# Minibinder mutants against a Pseudomonas sugar ABC transporter ATPase

The target was a sugar ABC transporter ATPase from Pseudomonas, possibly a single domain of it.

Target sequence: MTLRQTILAPRISSHPRVERTAVEILGWLAASGVVRAEASPCLPSRGRRGHAPGPRLTEVLRLTPGMDDPRDYADGGLEIVTERCIFTPLDGFEGRARCPACRREIGEALFEHLEVWMPAESDNFACPECDHEDDINGFDFPQPCAFSDLGFIFNHWPARAFAPAFLEEFRRRLGQPLAVVEV

Starting binder sequence: MIDLKNLSRKELKLKAIQLYSLIVQQGGKRLSPKTKEEIEKLIEIAKKKEPDSLLDKVVSVIEKYKKKN

Predicted structure:
């Protein structure tokens, strides 16, 4: 069975309120009927808790014929990650990146920088060509990705079906720029 | 299928990051047998190589997920 994921994550290496935001967003999603509040046995339980699609799912997913419907999958639900991770479609992550200021290819230097990023010793990266410095998420990658300690993984939820109003409300509650990563 | 023993230092680190991201994103039960085999090979290679802070940290997280298996 092929697992497809839509990941909603903040474009910030260290979210200021990881645990509180995870609880608050889950609570909002459950209260609004997007996911079920109780942990679901239909999702992986080891090390993480899953939440099945809720009764009002179609208020935020505009499904059309031919799209995957998470209600058709035993593991179609939400999982929350609260530890540092690189959220990326792995087939396309080639270690390439461009500086947004000077436009030079600097992926080799950025990739080496992950030695201090992964253990949370640094959130920022400085372009070796022009000294532009920002959170690593502020650099340009060939495809959507997010470097963060908070992520919301929607298993079998098609990214293109998410209502724009829902994504905007999610971003507001996240309190950070939102990345939508399809895996 | 790429043989991990033949990867350059840079390529090995990239593969380790990819496998780490898969583990966190999908959980251990959903990993394909091929992916699980690559993880075991990565752990074996990392134990034999000179210390590398990125590989060591990635392997540590991977082993944590195995223990919760």
């Amino acid at each position: 069975m092929t697992l497809r994921q839509t990941i909603l994550a903040p474009r910030i290496s260290s979210h200021p309120r990881v645990e509180r935001t995870a609880v608050e967003i889950l609570g909002w999603l459950a209260a609004s009927g997007v996911v079920r509040a109780e942990a679901s046995p239909c999702l992986p339980s080891r090390g993480r808790r899953g939440h099945a699609p809720g009764p009002r799912l179609t208020e935020v997913l505009r499904l059309t014929p031919g799209m995957d419907d998470p209600r058709d999958y035993a593991d179609g639900g939400l999982e929350i990650v609260t530890e540092r991770c690189i959220f990326t479609p792995l087939d396309g992550f080639e270690g390439r990146a461009r500086c947004p200021a000077c436009r030079r290819e600097i992926g080799e230097a950025l990739f080496e920088h992950l030695e201090v990023w992964m253990p949370a010793e640094s959130d920022n990266f400085a372009c070796p060509e022009c000294d532009h410095e920002d959170d690593i998420n502020g650099f340009d990658f060939p495809q959507p990705c997010a470097f963060s300690d908070l992520g919301f993984i929607f298993n079998h939820w098609p990214a293109r079906a998410f209502a724009p109003a829902f994504l905007e409300e999610f971003r507001r509650r996240l309190g950070q720029p939102l990345a939508v990563v399809e895996v | 299928m790429i043989d991990l023993k033949n990867l350059s230092r840079k390529e090995l680190k990239l593969k380790a990051i990819q496998l780490y991201s898969l583990i966190v994103q999908q959980g251990g039960k959903r990993l394909s047998p091929k992916t699980k085999e690559e993880i075991e090979k990565l752990i074996e290679i990392a134990k034999k190589k000179e210390p590398d802070s990125l590989l060591d940290k990635v392997v540590s997280v991977i082993e944590k997920y195995k223990k919760k298996n």

All structures here were modelled, and every effect on binding came from a computed assessment of the interface rather than an experiment.

## The end of helix 1 and its neighbors

The first mutant carried Gln25Tyr, in binder helix 1. Gln25 had packed against target Ile7 and Phe87 and made a backbone hydrogen bond to Gln5. The mutant scored above the starting design and became the parent sequence. Tyr25 kept those contacts, reached target Val183 and hydrogen-bonded to the backbone of Ile86, Phe87 and Thr88. An aromatic ring probably covered this largely hydrophobic patch of strands better than glutamine, although binder Tyr20 lost its packing on target Met118.

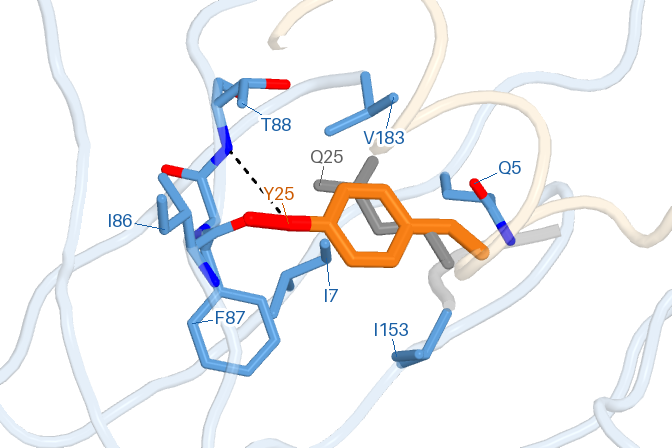
Gln25Tyr beside target Ile7, Phe87 and Val183, with the old side chain in gray, the new one in orange and target residues in blue. Only one of the repeated predictions is pictured each time, with dashes for its possible hydrogen bonds; the description keeps to bonds found in a majority of the models.

Arg30Met and Leu54Tyr were tried together. Arg30, in a binder loop, had formed a salt bridge with target Asp75, while Leu54 in helix 3 had rested on target Leu114 and Glu115. This mutant ranked far lower than the parent sequence and had no reliable docking position. Methionine could not supply the salt bridge, and tyrosine may have crowded the target helix, but the two effects were not separated.

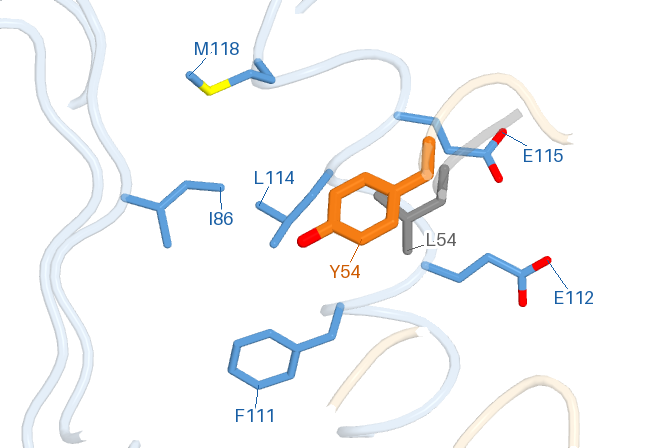
Leu54Tyr near target Leu114, Glu115 and Met118.

Gln26Pro replaced a helix 1 residue that had leaned on target Leu3. It was predicted to impair binding severely, and the model could not place the binder with confidence. Proline lacks the backbone NH that a helix uses for hydrogen bonding, so it may have distorted the turn holding Tyr25, besides removing the glutamine contact.

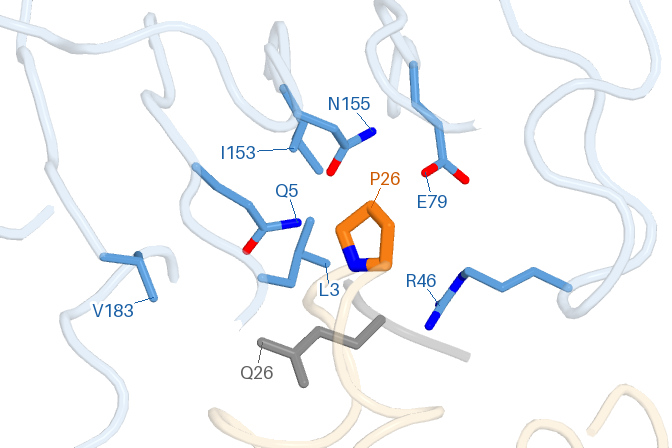
Gln26Pro with target Leu3, Gln5 and Val183.

The next mutant combined Val24Leu with Tyr25Ala. In the binder, Val24 had touched target Arg46, and Tyr25 had covered target Ile7, Phe87 and Val183. The pair scored far below the parent sequence, with no dependable pose. Alanine was probably too small for the patch the ring had filled, though a poor fit of Leu24 could also have contributed.

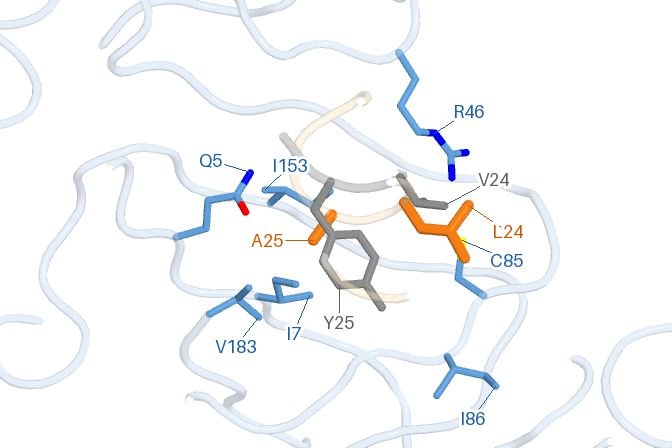
Tyr25Ala and Val24Leu laid onto the parent's pose, near target Ile7, Arg46 and Val183.

## Along helices 1 and 3

Ile17Val and Tyr65Trp altered both helices. Binder Ile17 had packed on target Phe93; Tyr65 had lain against target Arg46 and hydrogen-bonded to Glu83. The mutant ranked lower, and its placement was uncertain. Valine shortened a hydrophobic contact and tryptophan removed the hydroxyl available to the glutamate, so either could have been responsible.

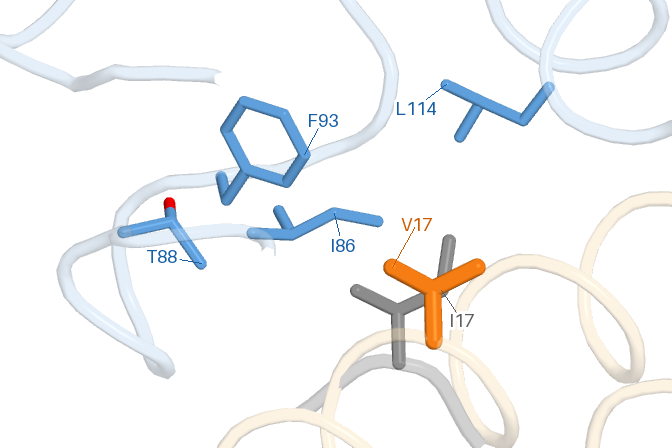
Ile17Val beside target Ile86, Phe93 and Leu114.

Gln26Asp returned to the binder residue that contacted target Leu3. The result scored far below the parent sequence and gave no trustworthy complex. Aspartate is short, charged and a poor helix former. Like proline, it may have both unsettled the helix and failed to reproduce the reach of glutamine.

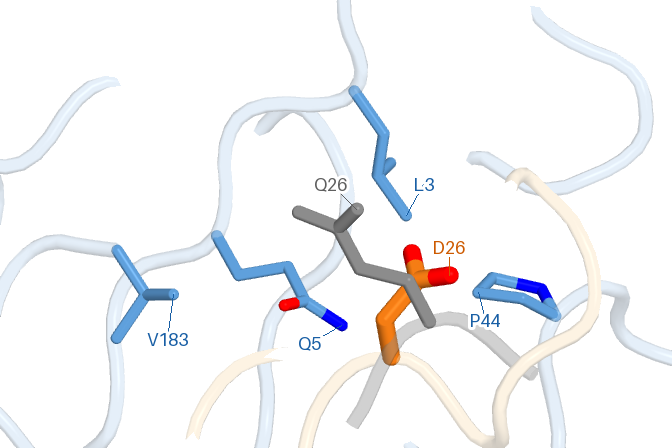
Gln26Asp overlaid on the parent's pose, with target Leu3, Gln5 and Pro44.

Leu14Trp was paired with Tyr25Leu. Binder Leu14 had sat against target Gly95 and Phe111, while Tyr25 had provided packing and hydrogen bonds around target Phe87. Together the mutations were predicted to impair binding, and no pose could be trusted. Leucine may have been an incomplete substitute for the flat ring, or tryptophan too bulky for its site.

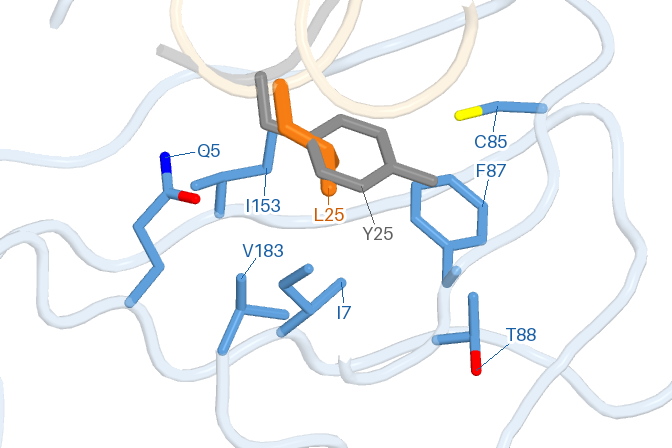
Tyr25Leu among target Ile7, Phe87, Ile153 and Val183.

Leu54Asn and Val58His both lay in binder helix 3, where Leu54 had contacted target Leu114 and Glu115, and Val58 had contacted Met118. This mutant ranked lower than the parent sequence, without a well-defined binding position. Two hydrophobic side chains had become polar, which plausibly weakened packing on the target helix.

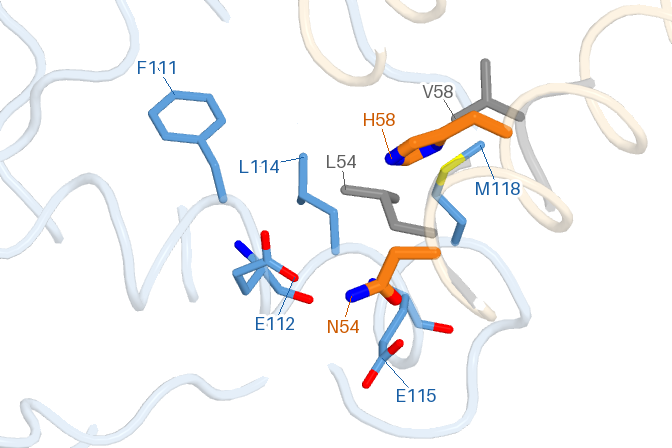
Leu54Asn and Val58His laid onto the parent's pose, facing target Leu114, Glu115 and Met118.

Arg9Lys and Val61Gln followed. Binder Arg9, in helix 1, had made no consistent contact with the target, and Val61, in helix 3, had only grazed target Met118. The mutant scored above the parent sequence and replaced it, carrying both mutations forward. Neither new side chain held a steady contact, so direct interactions did not explain the gain. Elsewhere, binder Tyr20 regained target Met118 and Val24 packed on target Cys85, suggesting a small adjustment of the fit.

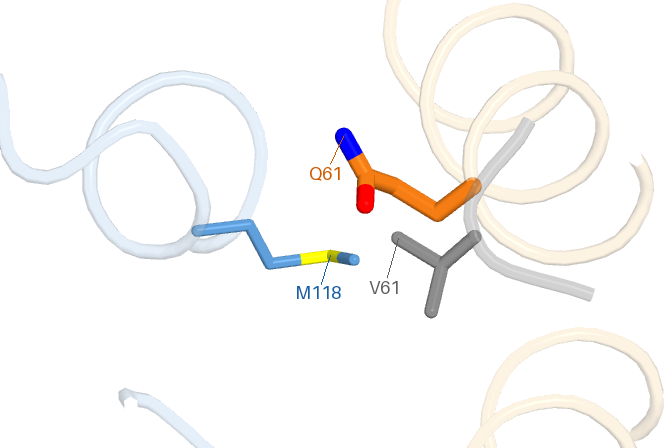
Val61Gln near target Met118.

## The target strands and the adjoining helix

Ser21Gly and Tyr25Phe each removed a hydroxyl from binder helix 1. Ser21 had packed on target Thr88 and hydrogen-bonded to the Ile86 backbone. Tyr25 had bonded to the backbone of target Ile86 and Thr88 while packing on Ile7, Phe87, Ile153 and Val183. The mutant ranked far higher and became the new parent sequence.

Phe25 kept that packing, added target Cys85 and Thr88, and made a backbone hydrogen bond to Arg48. Gly21 only brushed target Ile86, but binder Ile17, Gln18 and Tyr20 gained packing on target Leu114, Thr88 and Ile86, respectively. The smaller residues may have let the helix settle closer, although this mutant alone could not apportion the credit.

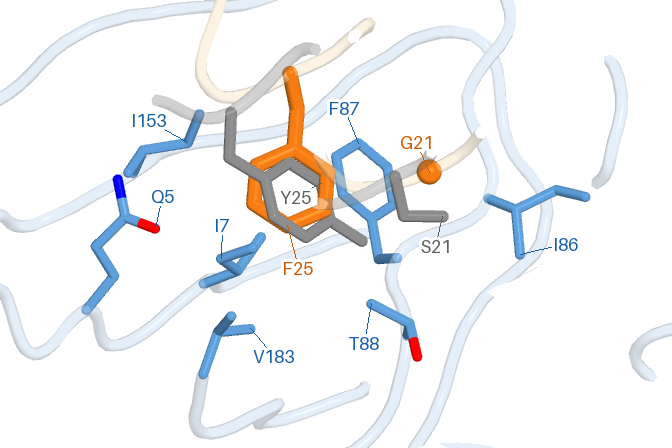
Tyr25Phe and Ser21Gly beside target Ile7, Ile86, Phe87 and Thr88.

Ser53Glu changed a binder helix 3 residue that had hydrogen-bonded to target Glu115. It was predicted to impair binding greatly, leaving the binder with no reliable pose. The likely cause was the exchange of a small hydrogen-bond donor for a longer, negative side chain facing another glutamate.

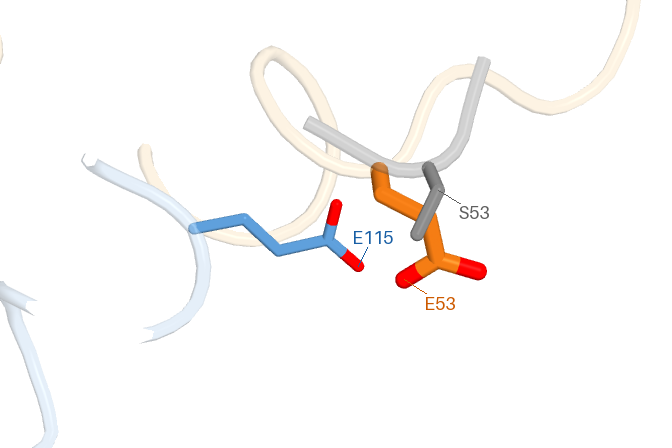
Ser53Glu overlaid on the parent's pose, next to target Glu115.

Phe25Tyr was then combined with Gln26Pro. Binder Phe25 had filled the patch around target Ile7 and Phe87, and Gln26 now packed against and hydrogen-bonded to target Gln5. The mutant scored far below the parent sequence and could not be docked with confidence. Proline was the stronger suspect, given its earlier effect alone, but the restored hydroxyl may have added to the loss.

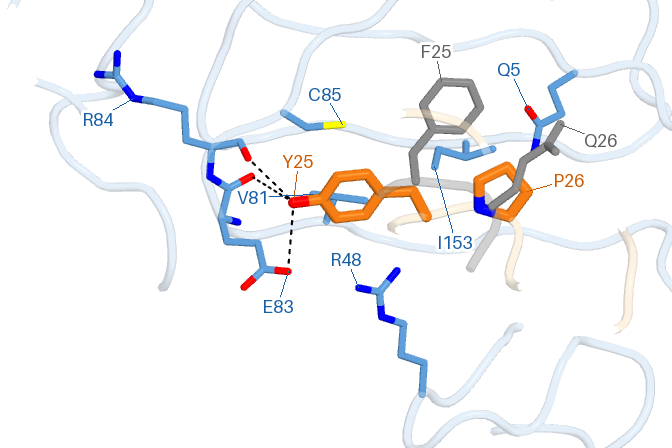
Phe25Tyr and Gln26Pro with target Gln5, Arg48, Cys85 and Ile153.

Phe25Tyr was also tried by itself, at the ring that had packed on target Ile7, Cys85, Phe87, Thr88, Ile153 and Val183. It ranked lower than the parent sequence. Tyr25 retained most of the packing but hydrogen-bonded to Thr88 instead of packing on it, and its backbone bond switched from Arg48 to Gln5. Binder Gln18 and Leu22 also lost their packing on target Thr88. With Gly21 present, phenylalanine was therefore preferred, perhaps because accommodating the hydroxyl nudged the helix off that threonine.

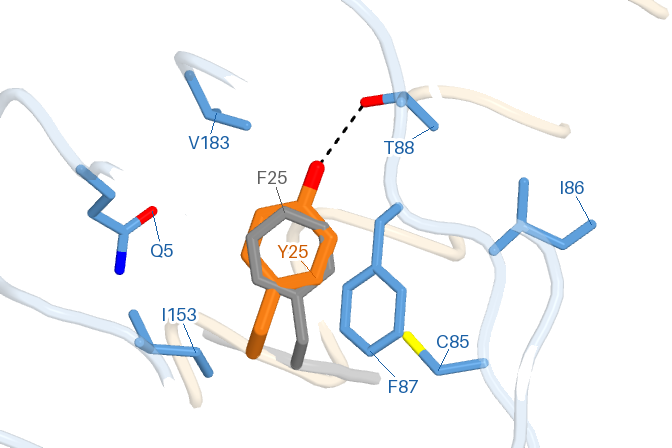
Phe25Tyr among target Cys85, Phe87, Thr88 and Val183.

Tyr20Gln replaced a binder helix 1 ring that had spanned target Ile86, in a strand, and Met118, in a helix. The mutant scored far below the parent sequence. Gln20 made only glancing contact with target Cys85 and Ile86, the binder shifted, and its Ile17 came away from target Phe93 and Leu114. New contacts from binder Lys10 to target Glu94 and Gly95 did not compensate. The ring had probably fixed the position of the helix by bridging two hydrophobic surfaces.

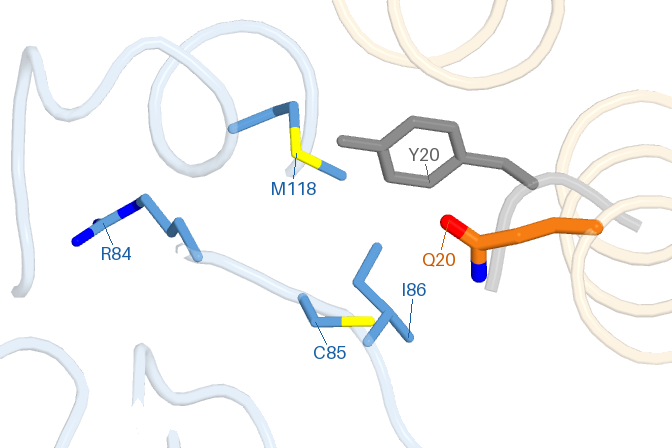
Tyr20Gln near target Cys85, Ile86 and Met118.

## The acidic edge of the site

Lys10Arg changed a binder helix 1 residue that had no steady target contact in the parent sequence. The mutant scored about level with the parent and was not carried forward. Arg10 hydrogen-bonded to the backbone of target Gly95, but such a peripheral bond may offer little over hydrogen bonding to water.

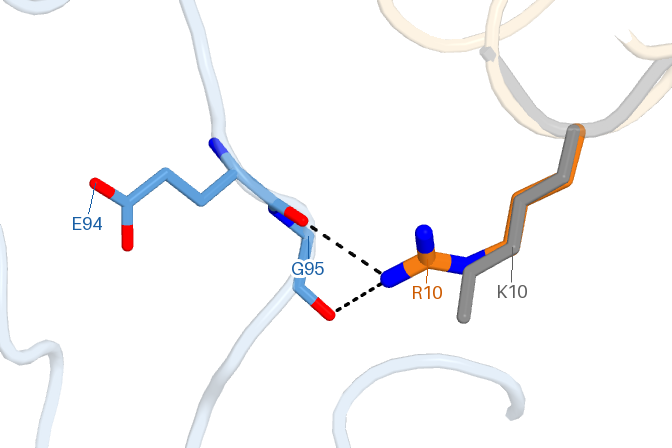
Lys10Arg beside target Glu94 and Gly95.

Lys10Arg was next combined with Asp52Asn. Binder Lys10 had lacked a stable partner, while Asp52, in the loop before helix 3, had sat near the like-charged target Glu112. The pair ranked far lower than the parent sequence. The pose shifted: Arg10 reached target Glu94 and Glu108, and Asn52 just skimmed Glu115. Binder Lys13 lost its salt bridge to target Glu112, and Leu14 left target Gly95 and Phe111.

Because Lys10Arg alone had been neutral, the loss pointed to Asp52Asn or to the combination. Removing an apparent repulsion did not help, possibly because the aspartate stabilized the start of helix 3.

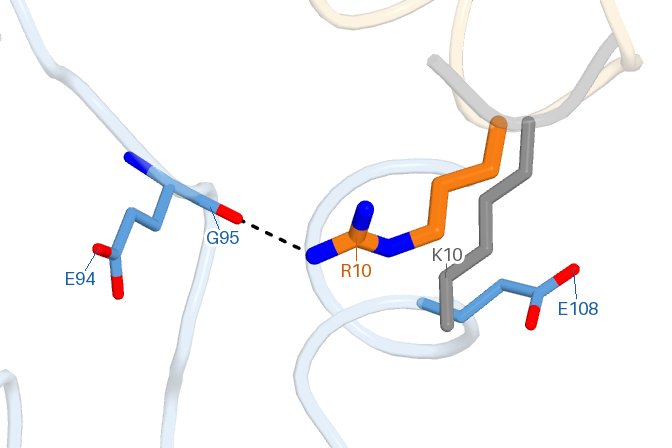
Lys10Arg near target Glu94, Gly95 and Glu108.

## The resulting interface

The best design was the Ser21Gly and Tyr25Phe mutant, which differed from the start by Arg9Lys, Ser21Gly, Gln25Phe and Val61Gln. It ranked far higher than the starting design, and its interface was predicted with confidence.

Final binder sequence: MIDLKNLSKKELKLKAIQLYGLIVFQGGKRLSPKTKEEIEKLIEIAKKKEPDSLLDKVVSQIEKYKKKN

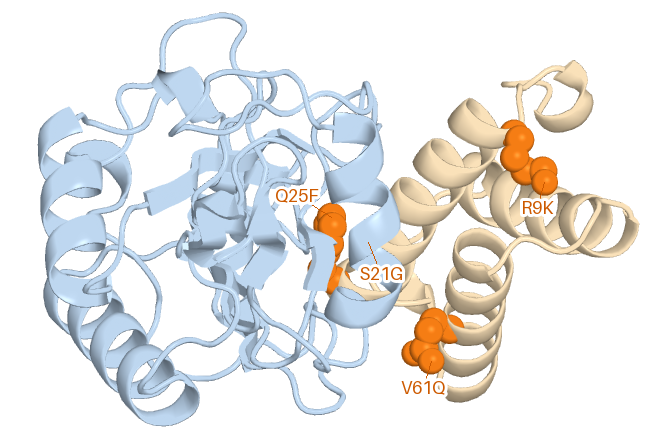
The whole final complex, with the target in pale blue, the binder in pale orange and side chains that differ from the start as orange spheres.

The predictions favored two aromatic anchors on binder helix 1. Position 25 did best as phenylalanine, lying on target Ile7, Cys85, Phe87, Ile153 and Val183, with glycine at 21 as its tested companion. Position 20 favored tyrosine over glutamine, bridging target Ile86 and Met118. Around these anchors, the best design kept aliphatic residues at binder positions 14, 17, 24, 54 and 58, although changes there were only tested in pairs.

At the polar margins, the predictions favored keeping binder Gln26 against target Gln5 and the small donor Ser53 against target Glu115. The best design also retained salt bridges from binder Lys13, Lys57 and Arg30 to target Glu112, Glu115 and the Asp75/Glu79 pair, respectively. The models argued against proline or aspartate at 26, glutamate at 53 and loss of either aromatic ring, and gave reason for caution in neutralizing Asp52. Added hydrogen bonds alone did not ensure better predicted binding; close hydrophobic packing along helix 1 appeared to matter more.